A nonpolar patch with charged residues at its edges poses a double problem: a binder has to cover the hydrocarbon closely while accommodating the polar groups around it. The site here, on a YlxR family protein from a Myxococcales bacterium, is such a surface, made mostly of helices with a short stretch of loop. The binder is a 64-residue minibinder.

Target sequence: MSAPIRTCVGCRQRREQASLLRMRRLGHGVVVPAERRGTGGGAHGRSAYLCPERACLERAIKRGGLSRAFAREGRVSVDGPTLWAALHESIRRRTRHYERSAVAPDLVSGYCQLLAIETAMLASGREA

Starting binder sequence: MDFKKYSLEEQKYMFENESDKWSLKDFENLYRATTDERLRVNVLVKVRRKFGLDAAMKVIKSVQ

Computed backbone of the complex, before any changes:
Amino acid sequence: MSAPIRTCVGCRQRREQASLLRMRRLGHGVVVPAERRGTGGGAHGRSAYLCPERACLERAIKRGGLSRAFAREGRVSVDGPTLWAALHESIRRRTRHYERSAVAPDLVSGYCQLLAIETAMLASGREA
Amino acid sequence: MDFKKYSLEEQKYMFENESDKWSLKDFENLYRATTDERLRVNVLVKVRRKFGLDAAMKVIKSVQ
């Protein structure tokens, strides 16, 4: 019925999950992009969500939002610029996947959402 | 151009063989007219390549 709603770990606003960047913690503490979770028995199934805005990432790091999101799993090790670049590359990979996909029920809407996310990331986080 | 007058097969042919000469408006018109989701995505891919991401977003918004 309604799309899943998640809270951004940076700004704490509630938004549709599909509009957010998704992250997970690796076993040694590095935070990385996460893709769709479909595995039923996911031992590390916790995800954290972030608006596609650089300021939200900076808030999540500075104010402890990422640490709190993964507290049950352990400490986190985050380099903001590195994580942001990885998140952008993850969106690019998913975008390329849709360009190659033969059939999907939400092909157009999924692709459009990815373009919107990338547009927001570029507008807020122009890199040097 | 009014792409609604053409079949899906004709729309695909025109896109594959003639679209290198199209303006952004022509891509917008095809995106709006076609019912085929794969063709819609392919239009957006080509718009992004030729005119950039902001242009592709403009095409998306033109239908909404």

Nothing here is measured; all structures and binding effects are computational predictions.

The binder approaches with its third and fourth helices. They face a nonpolar stretch of the target that includes L107, V108, Y111, C112 and L115, bordered by R92, E99 and E118. Every mutation is in the binder, and each variant is built on and compared with the reference, meaning the best design so far.

## Variant 1: R38E/L53I

The R38E/L53I mutant should bind the target far less avidly than the reference. In the starting design, R38 on helix 3 hydrogen-bonds to the backbone of target Y98, E99 and S101, while L53 on helix 4 rests against target L115, E118 and T119. The variant has no reliable pose. Glutamate cannot donate hydrogen bonds as arginine does, and isoleucine branches closer to the backbone than leucine, so either change could contribute.

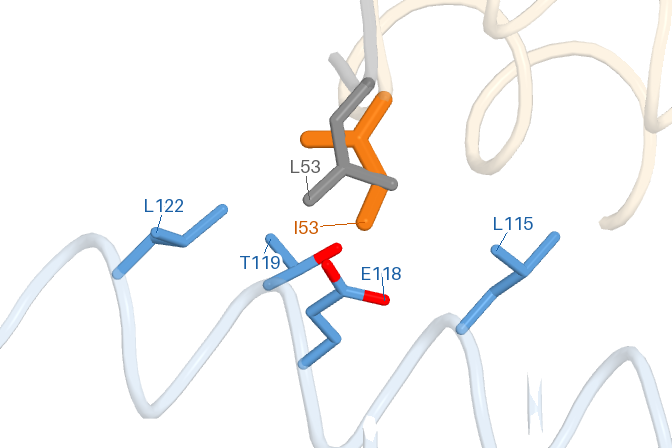
L53I near target L115, E118, T119 and L122, with the old side chain in gray, the new one in orange and target residues in blue. Throughout, dashed lines are the polar contacts of just the one model drawn; the text goes by what most predictions agree on, which may be fewer bonds.

## Variant 2: E37D

After E37D, the binder is predicted to show about the same affinity as the reference. E37, on helix 3, hydrogen-bonds to the backbone of target L107 and touches L107 and V108. The shorter aspartate keeps only the V108 contact, while binder I60 picks up target L115. The hydrogen bond appears dispensable, and the reference stands.

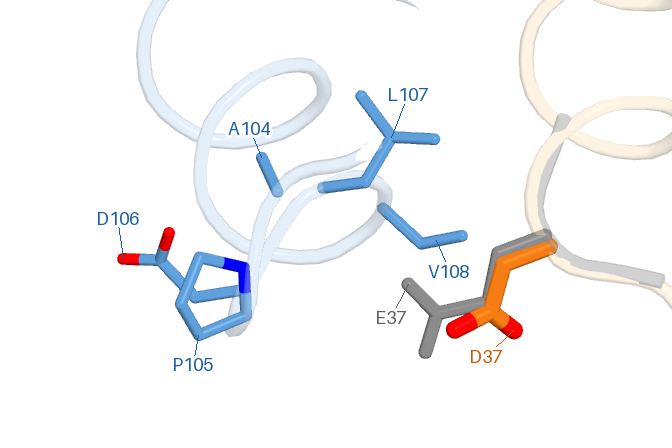
E37D beside target D106, L107 and V108.

## Variant 3: L53M

For L53M, the computed call is weakened binding. Methionine still meets target L115 and E118 but loses leucine's contact with T119. Both side chains are nonpolar, which suggests that shape matters here: an unbranched, flexible chain may fill the space less well.

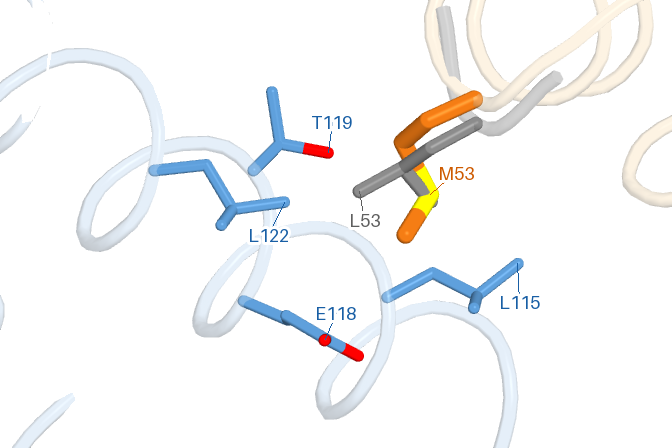
L53M with target L115, E118 and T119.

## Variant 4: R38Q

The predicted effect of R38Q on binding is strongly unfavorable. No dependable pose remains to replace the one in which R38 bonds to the backbone of target Y98, E99 and S101. Glutamine can donate hydrogen bonds, but it is shorter and neutral. The inference is that this stretch of backbone needs the reach and multiple donors of a guanidinium group.

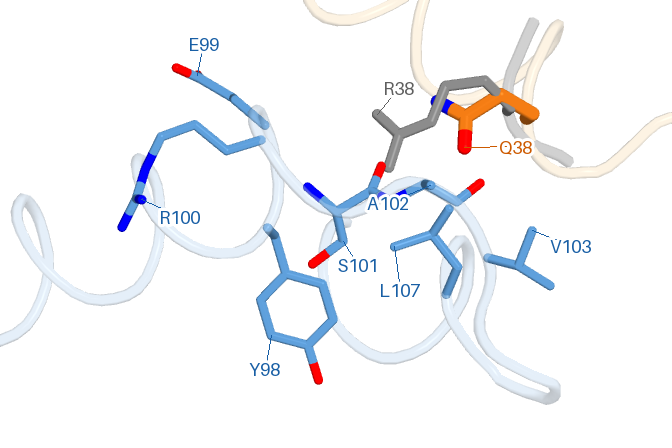
R38Q near target Y98, E99, R100 and S101.

## Variant 5: V41M/L53D

Bearing V41M/L53D, the binder is expected to bind much less strongly. V41, on helix 3, normally nestles among target L107, V108 and Y111, and the variant cannot be placed on the target with confidence. Methionine may crowd that spot, while aspartate at 53 would bring a negative charge next to target L115 and E118. Their separate costs are unknown.

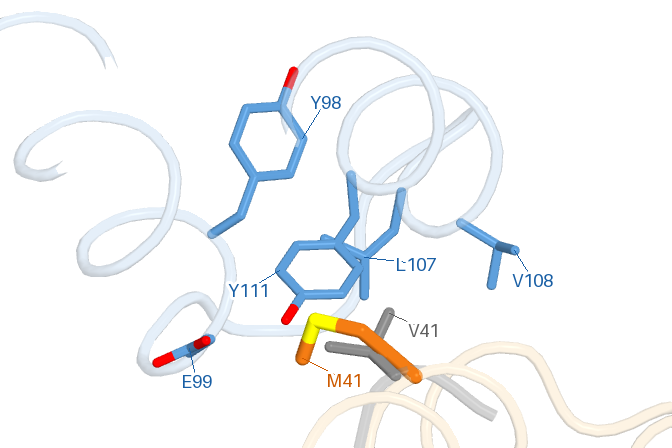
V41M with target L107, V108 and Y111.

## Variant 6: E37G

The E37G variant is predicted to keep roughly the affinity of the reference. Glycine gives up the hydrogen bond and only grazes target L107 and V108, and binder I60 again gains target L115. With the whole side chain removed at no apparent cost, position 37 seems to contribute little. The reference is unchanged.

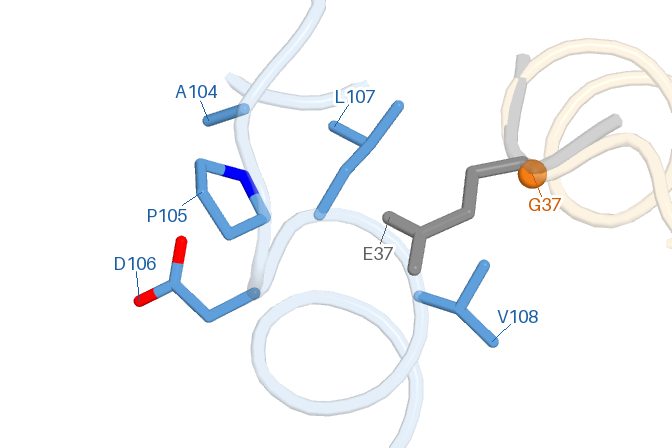
E37G beside target D106, L107 and V108.

## Variant 7: R48I

The R48I mutant should bind far less avidly than the reference. R48, on helix 3, forms a salt bridge with target E118 while lying near the like-charged target R92. Isoleucine removes both the attraction and the possible repulsion, and no convincing pose results. The salt bridge is probably worth much more than any relief from R92.

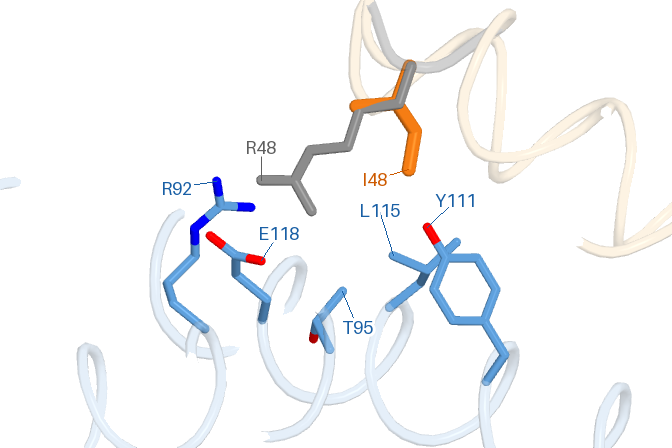
R48I, laid onto the earlier design's pose, with target R92, L115 and E118.

## Variant 8: L44W

After L44W, the binder is expected to show a large loss in affinity. L44, on helix 3, lies against the ring of target Y111. Tryptophan could in principle offer that ring more surface, yet the variant finds no trustworthy pose. The rigid indole is likely too large for the space between the proteins.

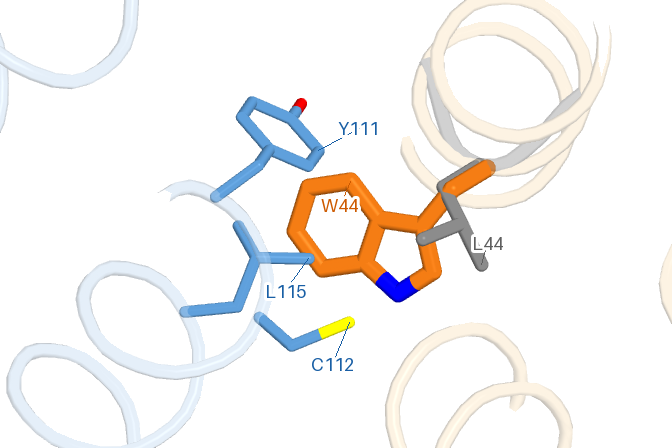
L44W, laid onto the earlier design's pose, with target Y111, C112 and L115.

## Variant 9: E37D/R40M

For E37D/R40M, the computed call is improved binding. D37 again drops the contacts with target L107 and keeps V108. M40, on helix 3, touches target V108 just as R40 does. Since E37D alone makes no evident difference, the gain points to R40M, at least alongside D37. An uncharged methionine plausibly suits a valine neighbor better than arginine, whose charge is costly to shield from water. This variant becomes the reference, and both mutations carry forward.

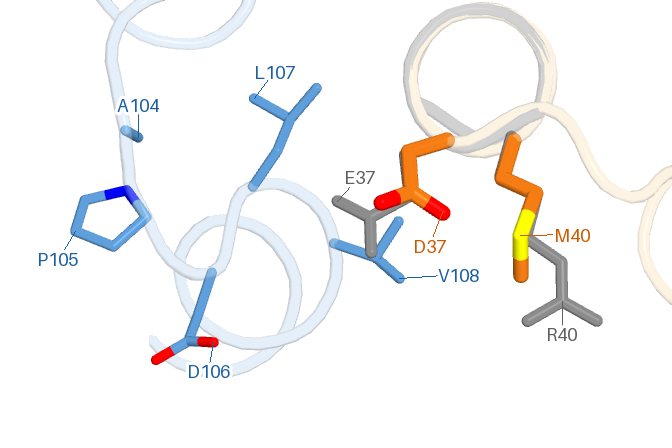
E37D/R40M beside target D106, L107 and V108.

## Variant 10: R38L/R48M

The predicted effect of R38L/R48M is strongly unfavorable. In the new reference, R38 keeps its backbone hydrogen bonds and also touches target L107, and R48 still pairs with target E118. Leucine and methionine can supply neither polar interaction, and the pose becomes unreliable. This agrees with the single mutations at both positions, though the loss cannot be divided between them.

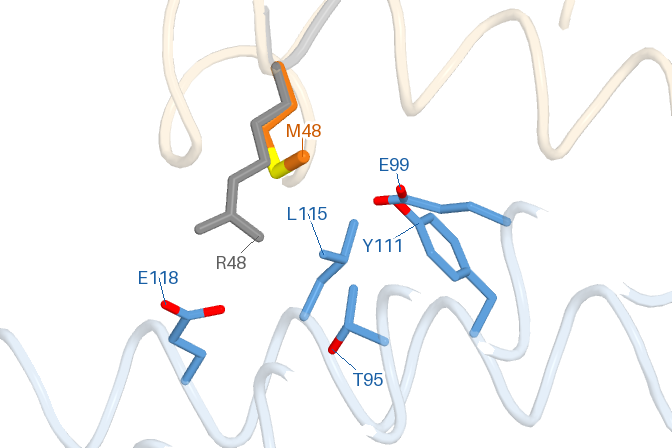
R48M, laid onto the earlier design's pose, with target E99, Y111, L115 and E118.

## Variant 11: K58E

Bearing K58E, the binder is expected to bind with essentially unchanged strength. Position 58 is on helix 4, but neither lysine nor glutamate makes a lasting contact with the target. That may be why a full charge reversal is tolerated. The mutation is not kept.

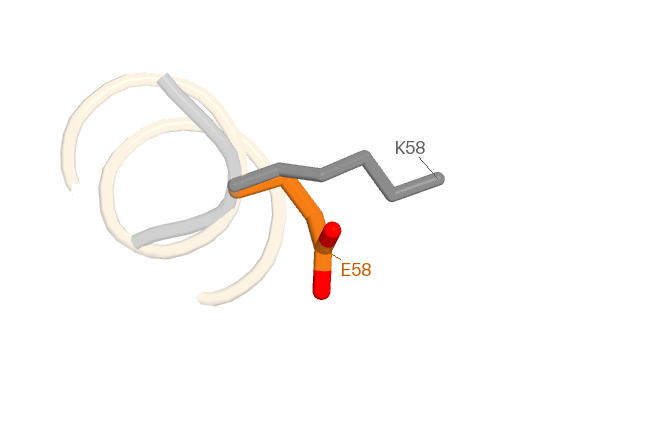
K58E, with no target residue close enough to be drawn.

## Variant 12: L44W/V45W

The L44W/V45W variant is predicted to lose much of its affinity. In the reference, L44 contacts target Y111, and its neighbor V45 contacts target E99 and Y111. With tryptophan at both, no credible pose emerges. Crowding is again a reasonable explanation, but L44W alone already has this effect, so little is learned about V45W.

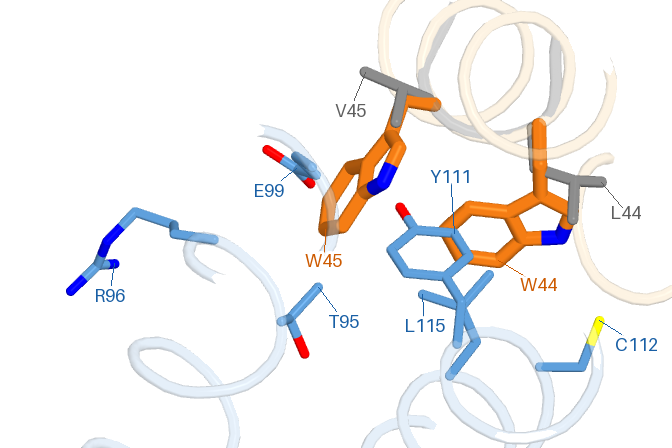
L44W/V45W, laid onto the earlier design's pose, with target E99, Y111, C112 and L115.

## Variant 13: D37V/V45T

The D37V/V45T mutant should bind less avidly than the reference. V37 touches target V108, as D37 does. T45 stays against target E99 but trades valine's nonpolar contact with Y111 for a hydrogen bond. A hydroxyl must shed water to form such a bond, so the exchange need not pay. The tolerance seen at position 37 makes V45T a suspect, but neither mutation is tested alone.

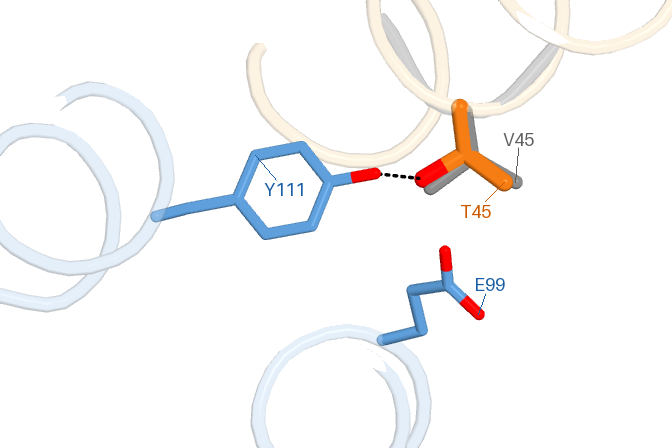
V45T with target E99 and Y111.

## Variant 14: R48H/M57L

After R48H/M57L, the binder is expected to show a large loss in affinity. M57, on helix 4, spans target L115, A116 and T119 in the reference, while the variant's placement is uncertain. Histidine is short and mostly neutral, a poor substitute in the salt bridge to target E118. That could account for the result, leaving the effect of M57L unresolved.

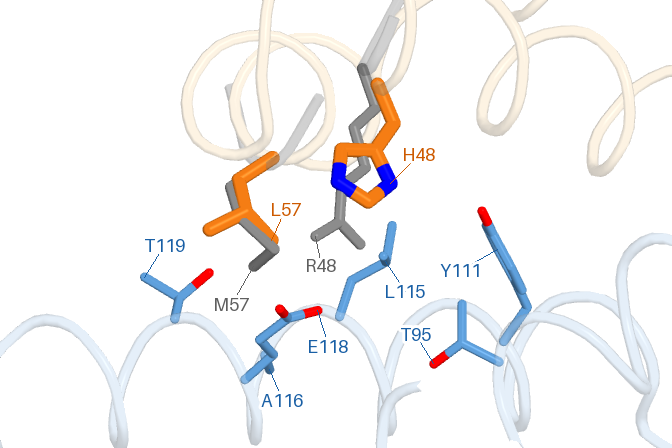
R48H/M57L with target L115, A116, E118 and T119.

## Variant 15: N29D

For N29D, the computed call is about the same binding as the reference. This helix 2 position has no persistent contact with the target before or after the mutation. The added negative charge seems to matter little there, and it is not carried forward.

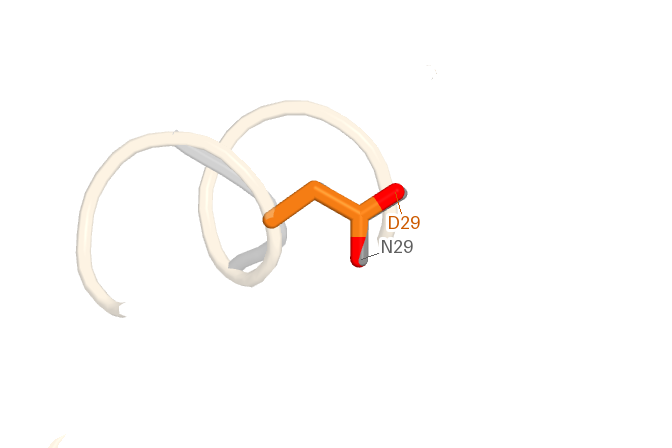
N29D, with no target residue close enough to be drawn.

## Variant 16: I60L

The predicted effect of I60L is strongly unfavorable. On helix 4, leucine touches target C112 and L115 just as isoleucine does, and binder L44 even gains target L115. The contacts do not explain the loss. Isoleucine's particular shape may matter to the close fit or to the binder's own helix packing.

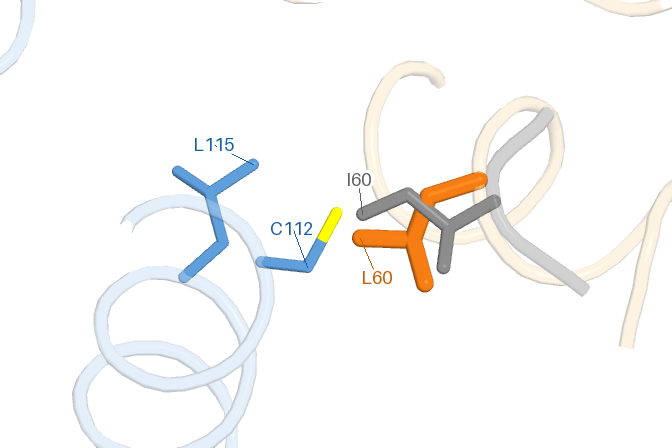
I60L with target C112 and L115.

## Variant 17: M40I/I60M

Bearing M40I/I60M, the binder is expected to bind less strongly. I40 keeps the contact with target V108, while M60 retains target C112 but no longer reaches L115. Target L115 also loses binder L53 and gains binder L44. This reshuffling fits a preference for isoleucine at 60, although M40I may share the cost.

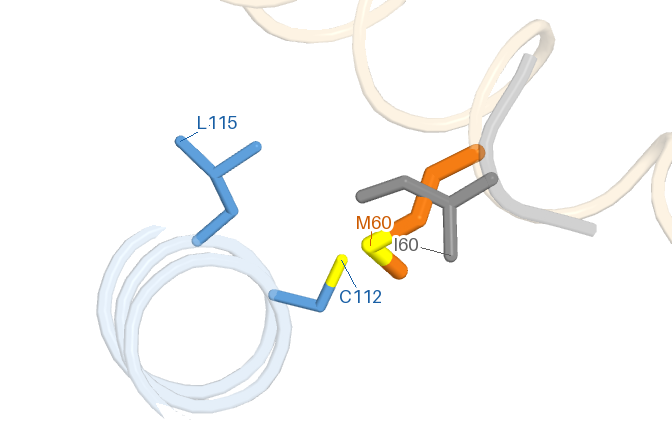
I60M with target C112 and L115.

## Variant 18: R48E

The R48E variant is predicted to lose a great deal of affinity. Glutamate might seem a match for nearby target R92, but E48 forms no steady contact with it or any other target residue. The salt bridge is gone, and a negative charge now occupies the position that paired with target E118. As with every replacement of R48, the result suggests that E118 is the partner that matters.

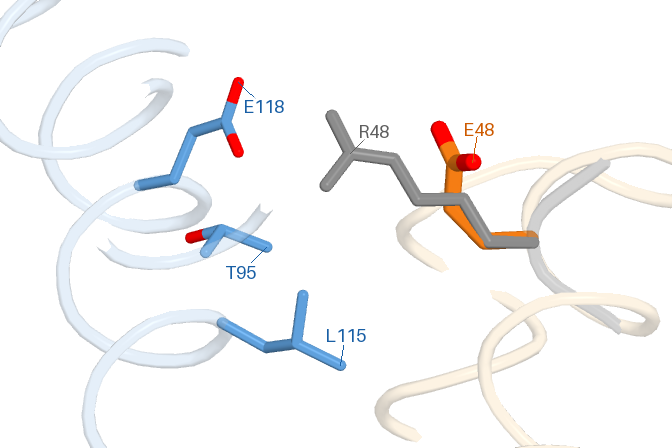
R48E with target T95, L115 and E118.

## Variant 19: E9K

The E9K mutant should bind the target more avidly than the reference. Position 9 lies on helix 1, and neither glutamate nor lysine has a sustained contact with the target, so the contacts offer no explanation. An effect on the binder's fold or on long-range electrostatics is possible but unproven. E9K is kept.

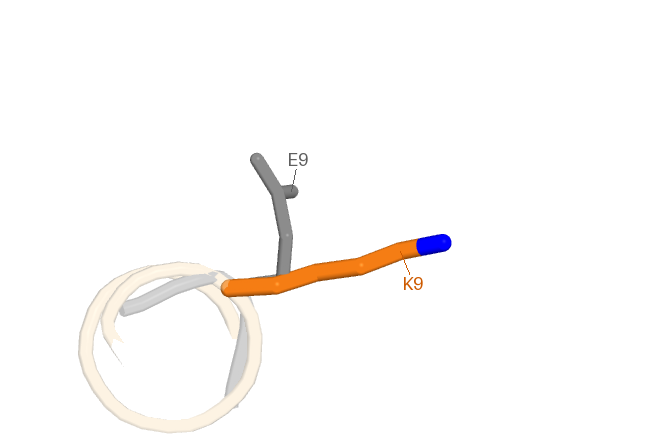
E9K, with no target residue close enough to be drawn.

## What this target wants from a binder

The best design overall is E9K/E37D/R40M. It is predicted to bind far better than the starting design, with a confidently modelled interface.

Final binder sequence: MDFKKYSLKEQKYMFENESDKWSLKDFENLYRATTDDRLMVNVLVKVRRKFGLDAAMKVIKSVQ

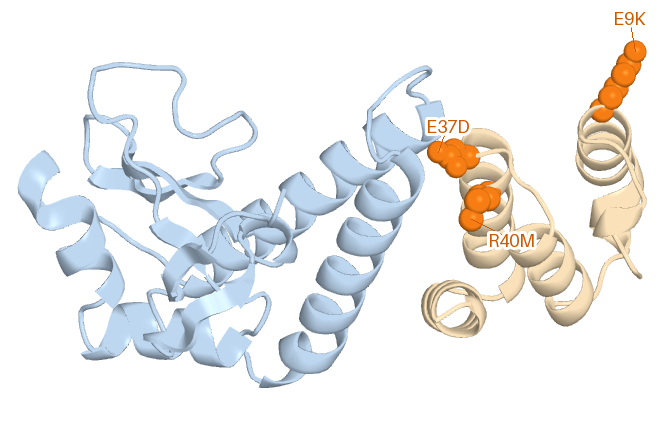
The whole final complex, with the target in pale blue, the binder in pale orange and the side chains that differ from the start as orange spheres.

The predictions favor a closely fitted nonpolar face held by two arginines. Binder R38 bonds to the backbone of target Y98, E99 and S101, and binder R48 pairs with target E118. Every variant that replaces either one has much weaker predicted binding.

For the nonpolar face, the predictions favor keeping L44 against target Y111, L53 against target L115, E118 and T119, and I60 against target C112 and L115. Even methionine at 53 or leucine at 60 is disfavored, so hydrophobicity alone is not enough. Binder V41, V45 and M57 complete the surface and are sensible to retain, though they are only ever changed together with another position.

Beside target V108, methionine appears preferable to arginine at binder position 40, while position 37 tolerates aspartate or glycine. Away from the interface, K58E and N29D make no evident difference, and lysine at 9 is favored for reasons the contacts do not show. The predictions argue against removing or reversing the charge of R38 or R48, placing tryptophan at 44, and assuming that one aliphatic side chain can stand in for another.